# Sixteen Swaps on a Small Helical Binder: A Walk Across One Interface

Our target is an SMI1/KNR4 family protein from Brevibacillus, and the sequence shown may be one domain of it.

Target sequence: MFHLAESSEALNVLTEKYKFVIPDDFHSFLSQYRKAVLFQHSHFGGGYDILSVEGVVDYWKSYSIDAPYYPIIWSSHSIGSICVNQEQVGSENGYLTWIDSMDPENPIDLNLSFTDWLVKLIECDGKEFWLES

The binder is a 78-residue minibinder, and this is where it begins.

Starting design: PSRHASDLLKVVEKRKISGEIADLARDFAAAVEADDRPAIERILERLLAAKESSGERGQRYAKVGIGLVQLHLRSLDQ

Predicted complex (target, then binder):
């Protein structure tokens, strides 16, 4: 479920206050939508949350996520976040990284942009394709 | 229960956690259902203490619990 954006001023919090480098495709998402919830569990109520500006900051602080990462997607399925690796923004190979909240010392590079991840998630019918061996 | 309480219970179930952290996860879910903010704040204090007194595995579980409790408290302040 996608929630329409309320204003563009919220994006300035990420760039001006927190100095986050925002990839163009995620910037475009936040300019049109405030947040989204995908593939929600009926029993537990969770799913994949594409985080609002406020959500990015709240999860970043609450889990003390270290540079160069900040979270943009939370998974209630595996209790972890897909983060922007700020050092990889603009690279040919994408910029997303998975950080398991139970094992934060072992990040997993997705080699995908936000858009690529979203397309592949839909193609895989919501499976956590990046966690399969 | 709220999505954050449900997420913590899911961790407890999937990882077969027992002891104080499992008890605190259930207490958190109950406190959220009762809208008992002082109880939630006490649970946060107990999770912080458990983190300081636990081995490596317990510290990881406590950190996840702390994060989820803090996220819930932030949602109440909005």
């Amino acid at each position: 479920m996608f929630h329409l954006a309320e204003s563009s001023e919220a994006l300035n919090v990420l760039t001006e206050k927190y100095k986050f480098v925002i990839p163009d495709d995620f910037h475009s998402f936040l300019s049109q939508y405030r947040k989204a919830v995908l593939f929600q569990h009926s029993h537990f109520g969770g799913g994949y949350d594409i985080l609002s500006v406020e959500g990015v900051v709240d999860y970043w602080k609450s889990y003390s996520i270290d540079a160069p990462y900040y979270p943009i997607i939370w998974s209630s399925h595996s209790i972890g976040s897909i983060c922007v690796n700020q050092e990889q923004v603009g690279s040919e190979n994408g910029y997303l990284t998975w950080i398991d909240s139970m094992d934060p010392e072992n990040p997993i590079d997705l080699n995908l942009s936000f858009t690529d991840w979203l397309v592949k998630l839909i193609e895989c019918d919501g499976k956590e394709f990046w966690l399969e061996s | 229960p709220s999505r954050h309480a449900s997420d913590l219970l899911k961790v407890v179930e999937k990882r077969k956690i027992s002891g104080e952290i499992a008890d605190l996860a259930r207490d958190f879910a109950a406190a959220v259902e009762a809208d008992d903010r002082p109880a939630i704040e006490r649970i946060l204090e107990r999770l912080l203490a458990a983190k300081e007194s636990s081995g490596e595995r317990g510290q990881r579980y406590a950190k996840v619990g702390i994060g989820l409790v803090q996220l819930h408290l932030r949602s109440l302040d909005q």

A word of caution first: every structure and every verdict here comes out of computation, and no experiment stands behind any of them.

Two binder helices do the work, helix 1 and helix 4. On helix 1, the binder's R3 makes a salt bridge with the target's D49 and a hydrogen bond to S76. D7 hydrogen-bonds to W74 and S76 and packs against S76 and I79. K10 lies against F44 and reaches the backbone of S76, while S6 also touches F44. V11 nestles against I79 and M102, K14 hydrogen-bonds to the backbone of H77, and R15 pairs with D100 while resting on M102.

On helix 4, the binder's R60 forms salt bridges with the target's D103 and E105. Y61 covers M102, and V64 sits against S101 and M102. Further along, L71 fills a patch made by D58, Y59 and S62, and R74 packs on D58 and hydrogen-bonds to S62.

So the target offers greasy spots, chiefly M102 and I79, ringed by acidic residues and polar groups. We change the binder one step at a time, always starting from the best sequence so far, which I'll call the parent sequence.

## Step 1: G65A

The first swap is G65A, on helix 4, and it comes out level with the parent sequence in the prediction. The glycine has no steady contact with the target, and neither does the alanine that replaces it. Adding one small methyl group where nothing is being touched plausibly changes little. The parent sequence stays as it was, with G65.

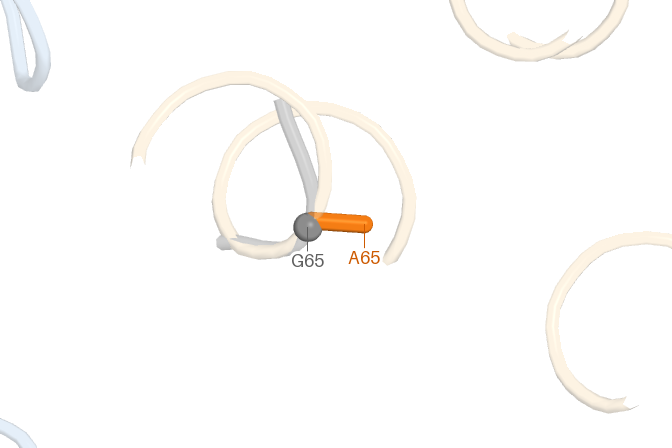
Close-up of G65A, with the old side chain in gray and the new one in orange; target residues would be blue, but none is close enough to be drawn. These views use one predicted model apiece and draw its polar contacts as dashes; some don't hold up in repeat predictions, and the text doesn't count them.

## Step 2: R15Y

Next is R15Y, on helix 1, and it scores above the parent sequence. R15 had a salt bridge with the target's D100 and packed on M102. Y15 gives up the salt bridge and keeps the packing, and the binder's R60 now packs on M102 as well. A likely reading is that an aromatic ring suits the greasy methionine well enough to outweigh the lost charge pair. Y15 is carried forward.

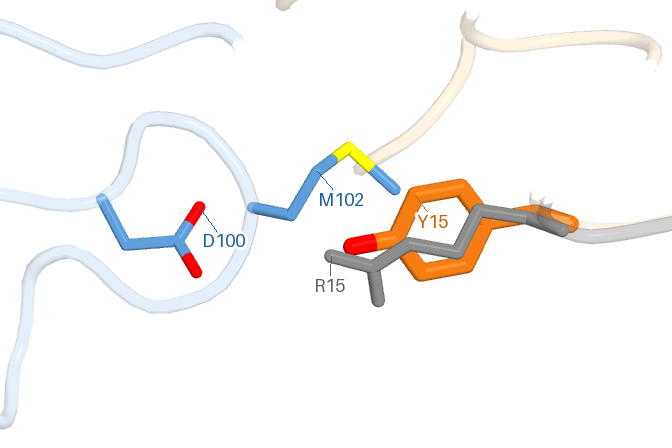
Close-up of R15Y, with the target's D100 and M102.

## Step 3: K10I/V64P

Two swaps arrive together, K10I on helix 1 and V64P on helix 4, and the pair is predicted to bind about as well as the parent sequence. K10 packed on the target's F44 and hydrogen-bonded to its backbone; I10 keeps only the packing. V64 touched S101 and M102, whereas P64 holds on to M102 and makes a backbone hydrogen bond to Y63.

Elsewhere, R3 picks up packing on G46, while R60 loses P104 and its salt bridge with E105. Gains and losses may roughly cancel, but with both swaps made at once we can't say what either does alone. Neither is kept.

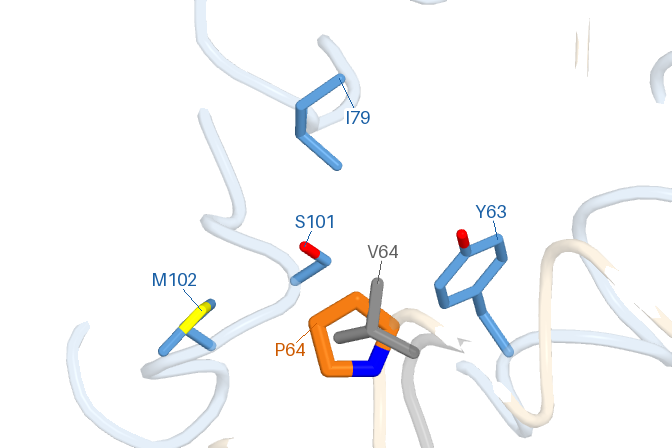
Close-up of V64P, with the target's Y63, I79, S101 and M102.

## Step 4: L71M

L71M, on helix 4, comes out behind the parent sequence in the prediction. L71 packs on the target's D58, Y59 and S62. The model can't settle on a position for M71, so those contacts can't be counted on. Methionine is greasy like leucine but more flexible, which may be why it fails to find a firm place in this version of the binder. L71 stays.

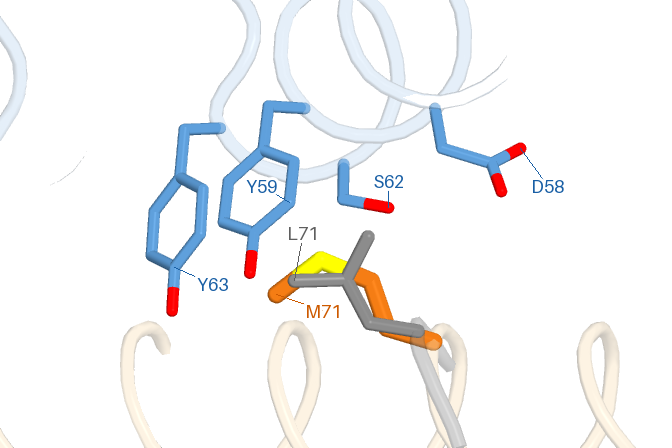
Close-up of L71M, with the target's D58, Y59, S62 and Y63.

## Step 5: R3E

R3E, near the start of helix 1, is predicted to impair binding. R3 has a salt bridge with the target's D49 and a hydrogen bond to S76. E3 has neither, and it puts a negative charge close to the negative D49. Repulsion in place of attraction is the natural inference. V64 gains a backbone hydrogen bond to Y63, but that doesn't rescue the design. The parent sequence keeps R3.

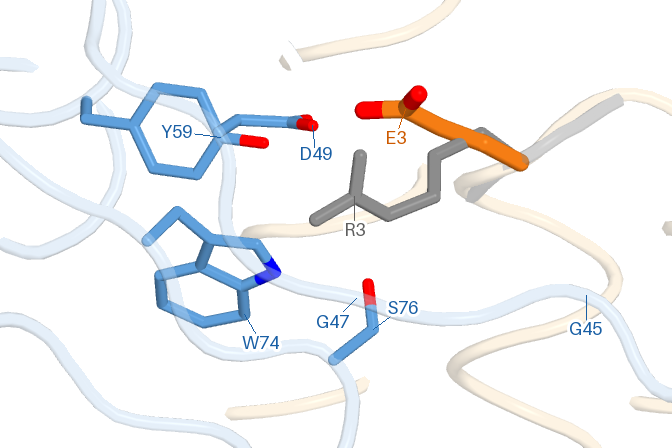
Close-up of R3E, with the target's G45, G47, D49, Y59, W74 and S76.

## Step 6: K10M

We return to position 10 with K10M, which scores above the parent sequence. K10 packs on the target's F44 and hydrogen-bonds to its backbone. M10 lets go of both and makes only light contact with S76 and H77. On contacts alone this looks like a loss, so they don't explain the gain. At most, we can suspect that an uncharged, flexible side chain is more at ease here than a charged one. M10 joins the parent sequence.

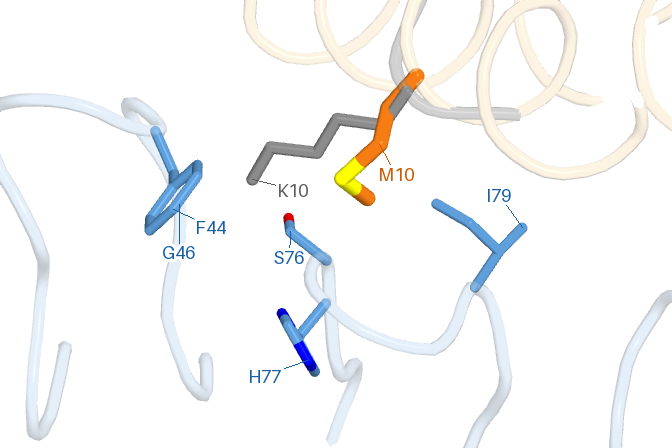
Close-up of K10M, with the target's F44, G46, S76, H77 and I79.

## Step 7: H4Y/M10V

Here two helix 1 residues change together, H4Y and M10V, and the result scores below the parent sequence. Position 4 grazes the target's Y59 both before and after. At position 10, the light touch on S76 and H77 gives way to packing of V10 on I79.

Two other changes even look helpful: V64 gains a backbone hydrogen bond to Y63, and R74 no longer sits close to the like-charged K61. The contacts therefore don't account for the drop, and the blame can't be divided between the two swaps. H4 and M10 both remain.

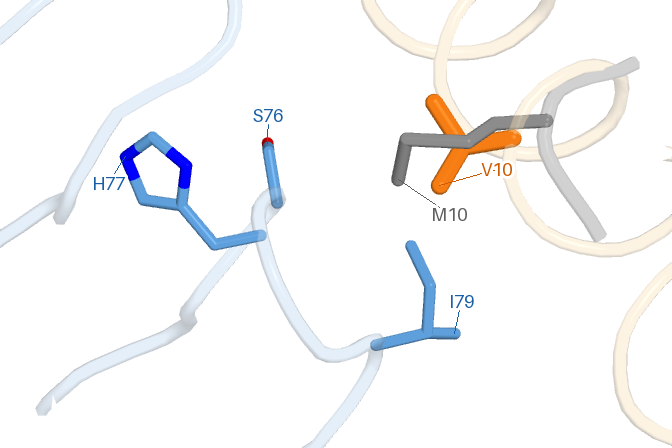
Close-up of M10V, with the target's S76, H77 and I79.

## Step 8: L68H

L68H, on helix 4, comes out behind in the prediction. L68 only brushes the target's Y63 and W74, while H68 makes a hydrogen bond to Y63. Across the interface on helix 1, however, D7 loses its hydrogen bond to W74 and its packing on S76 and I79. One new polar contact probably doesn't repay those losses; the bulk and polarity of histidine may fit poorly here. L68 holds its place.

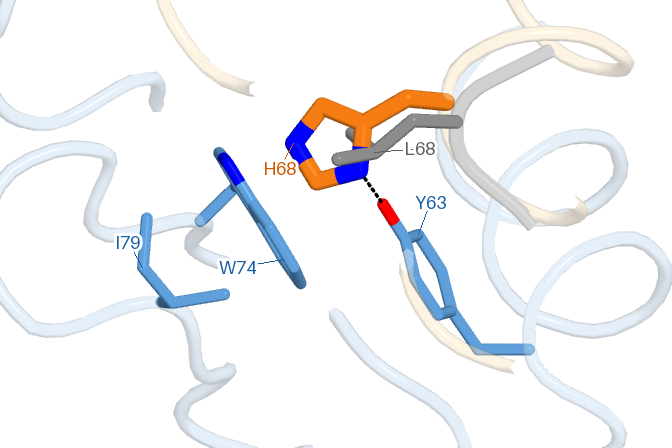
Close-up of L68H, with the target's Y63, W74 and I79.

## Step 9: L68A/Q78R

Position 68 changes again, now alongside the binder's last residue: L68A and Q78R. Together they score far above the parent sequence. A68 is smaller and still lightly touches the target's Y63, though no longer W74. In the loop at the end of the chain, Q78 had a hydrogen bond to D58; R78 forms a salt bridge with D58 and packs on E54.

A positive side chain beside two acidic residues makes good sense, but the swaps were never tried apart, so the credit stays shared. Both go forward.

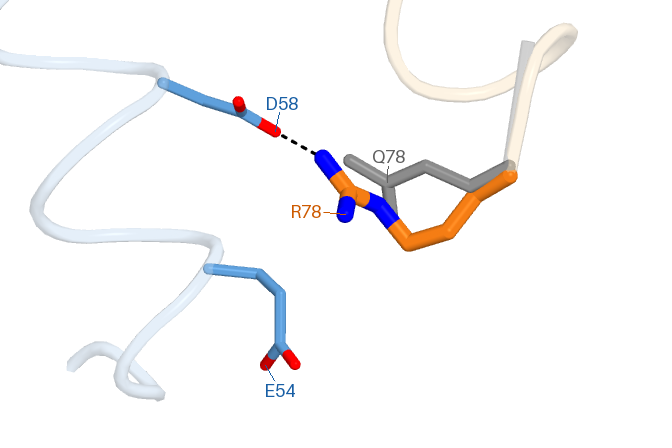
Close-up of Q78R, with the target's E54 and D58.

## Step 10: D7I

D7I, on helix 1, is predicted to impair binding badly. D7 hydrogen-bonds to the target's W74 and S76 and packs on I79. I7 packs on S76 and does nothing else of note. Isoleucine is greasy and can't replace those hydrogen bonds, which is the likely reason for so large a fall. D7 stays in the parent sequence.

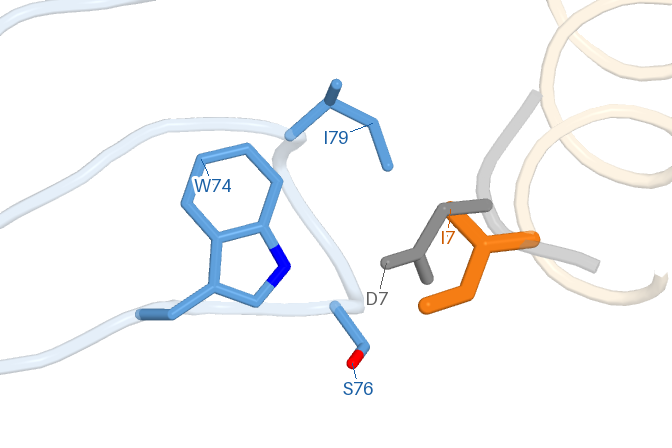
Close-up of D7I, with the target's W74, S76 and I79.

## Step 11: M10R/L71R

Two arginines go in at once, M10R on helix 1 and L71R on helix 4, and the design falls far below the parent sequence. In the parent, M10 now packs on the target's H77 and I79, and L71 covers D58, Y59, S62 and Y63. Neither arginine is placed with any confidence, so both sets of packing are in doubt. Long, charged side chains seem a poor trade for greasy ones here, though we can't tell which swap costs more. Both are dropped.

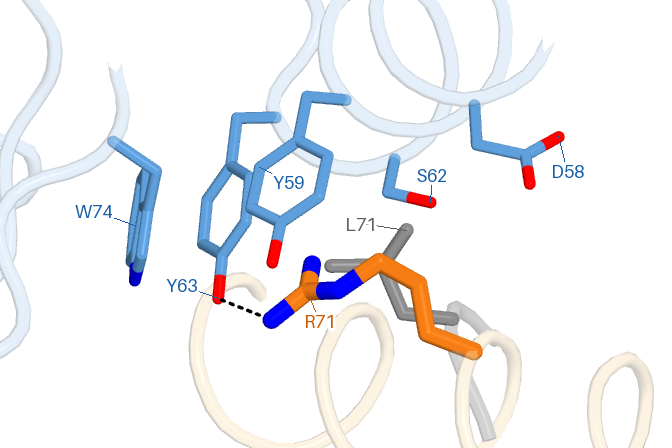
Close-up of L71R, with the target's D58, Y59, S62, Y63 and W74.

## Step 12: L71M

L71M is back, this time in a parent sequence that carries M10, A68 and R78, and it comes out ahead in the prediction. M71 packs on the same four target residues as L71 did: D58, Y59, S62 and Y63. Around it, A68 gains a backbone hydrogen bond to Y63, and Q70 now packs on S62.

The same swap scored below its parent in step 4, so its value appears to depend on its surroundings. Flexible methionine may simply settle better among the new neighbours. M71 is kept.

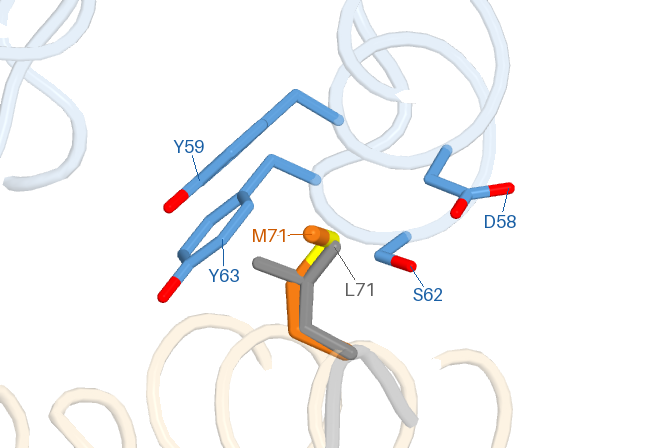
Close-up of L71M, with the target's D58, Y59, S62 and Y63.

## Step 13: Q70R/M71R

Neighbours on helix 4 change together, Q70R and M71R, and the prediction drops far below the parent sequence. R70 loses the packing on the target's S62 and finds no steady partner. R71 does form a salt bridge with D58 and still packs on D58 and Y59, but S62 and Y63 are lost.

The rest of the interface shifts too. K14 gains a salt bridge with D100 and a hydrogen bond to the backbone of S78, and K63 gains a hydrogen bond to S64. Meanwhile V11 and R60 both come off M102, and R60 also leaves P104. New charged contacts apparently don't make up for lost packing. The parent sequence keeps Q70 and M71.

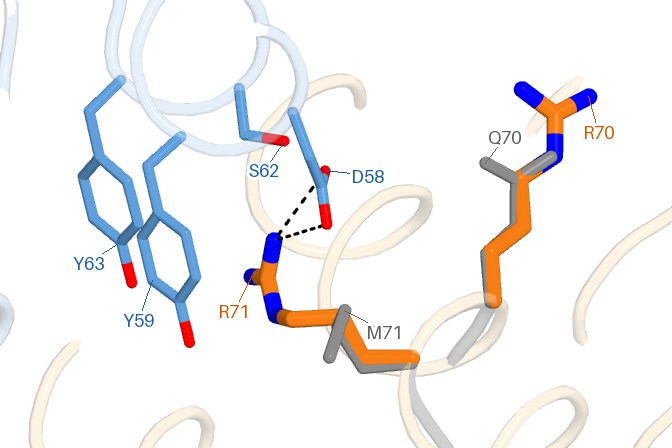
Close-up of M71R and Q70R, with the old binder laid onto the new pose and the target's D58, Y59, S62 and Y63.

## Step 14: R60H

R60H, on helix 4, scores below the parent sequence. R60 packs on the target's M102 and P104 and makes a salt bridge with E105. H60 keeps only P104. The shorter histidine, with a weaker claim to positive charge, likely can't do both of arginine's jobs. R60 remains.

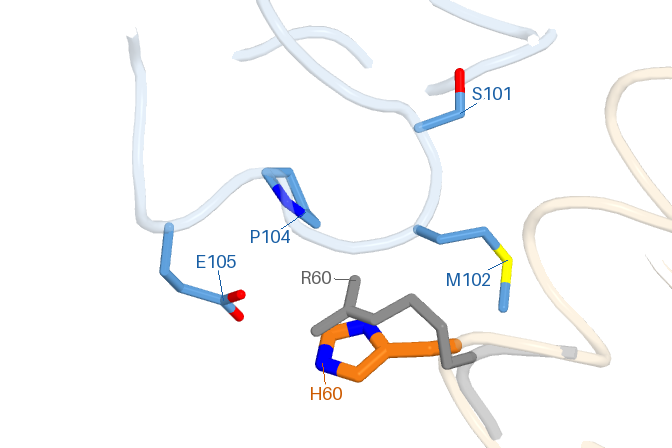
Close-up of R60H, with the target's S101, M102, P104 and E105.

## Step 15: Y15L

At position 15 we try Y15L, and it is predicted to impair binding by a wide margin. Both side chains pack on the target's M102, so greasy contact alone isn't the whole story. R60 gains a salt bridge with D103 but loses P104. What leucine lacks is the aromatic ring, and that may be what counts. Y15 stays.

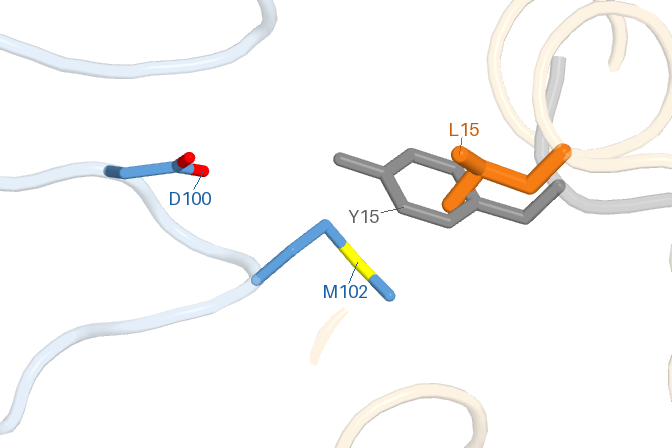
Close-up of Y15L, with the target's D100 and M102.

## Step 16: H4L

H4L, near the start of helix 1, comes out far behind the parent sequence. H4 barely meets the target's Y59, and L4 does the same. Nothing in the contacts explains so large a drop. The parent sequence keeps H4.

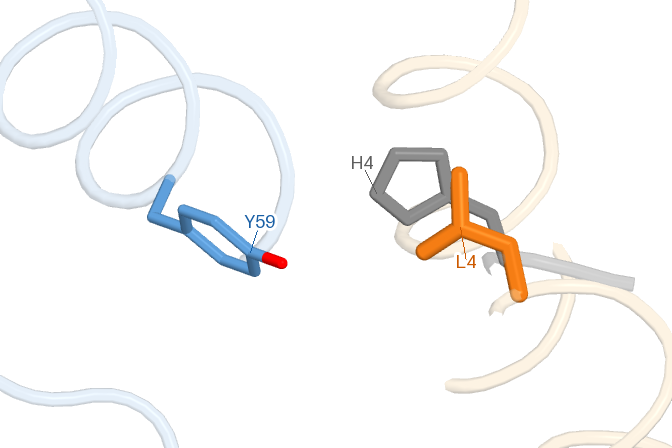
Close-up of H4L, with the target's Y59.

## The best design

The best design overall is therefore the parent sequence from step 12. It carries K10M, R15Y, L68A, L71M and Q78R, and it is predicted to bind far better than the starting design.

Final design: PSRHASDLLMVVEKYKISGEIADLARDFAAAVEADDRPAIERILERLLAAKESSGERGQRYAKVGIGAVQMHLRSLDR

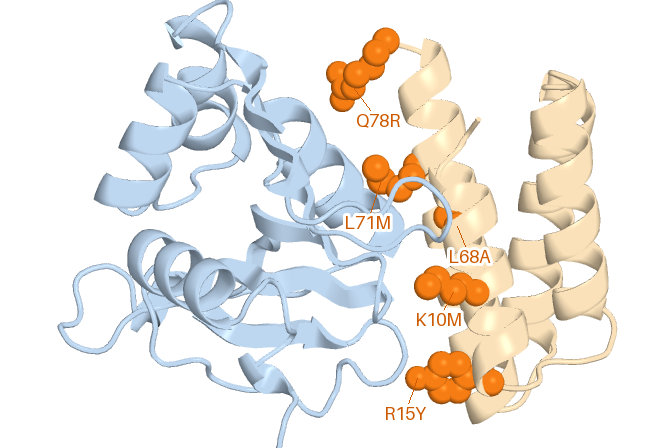
The whole final complex, with the target in pale blue, the binder in pale orange, and the side chains that differ from the start as orange spheres.

## What this target wants from a binder

All of this is what the predictions favor, not what a bench has shown.

Along helix 1, they favor a positive side chain at position 3, facing the target's D49, and a hydrogen-bonding aspartate at position 7, near W74 and S76. Reversing the charge at 3 or putting a greasy residue at 7 costs binding in the model. Position 15 wants an aromatic ring over M102: tyrosine is predicted to beat both arginine and leucine there. Position 10 does best with methionine, though the contacts don't say why, and the other replacements there were only tried in pairs. Histidine at position 4 is worth leaving alone, for reasons we can't see.

Along helix 4, arginine at position 60 serves twice, packing on M102 and P104 and pairing with E105. Position 71 needs a greasy side chain against D58, Y59, S62 and Y63. Leucine and methionine trade places depending on the surrounding sequence, and both designs with arginine there fall far behind, each with a second swap in play. At position 68, histidine is disfavored, while small alanine appears in a much better design. Arginine at position 78 came in with that alanine, and its pairing with D58 makes it a sensible choice, if not a proven one.

The broader lesson is to match charge at the acidic edges, keep the packing over M102 and around Y59, and be wary of buying a new salt bridge with lost packing. Count contacts with care, too: several of these predictions moved in ways the contacts alone don't explain.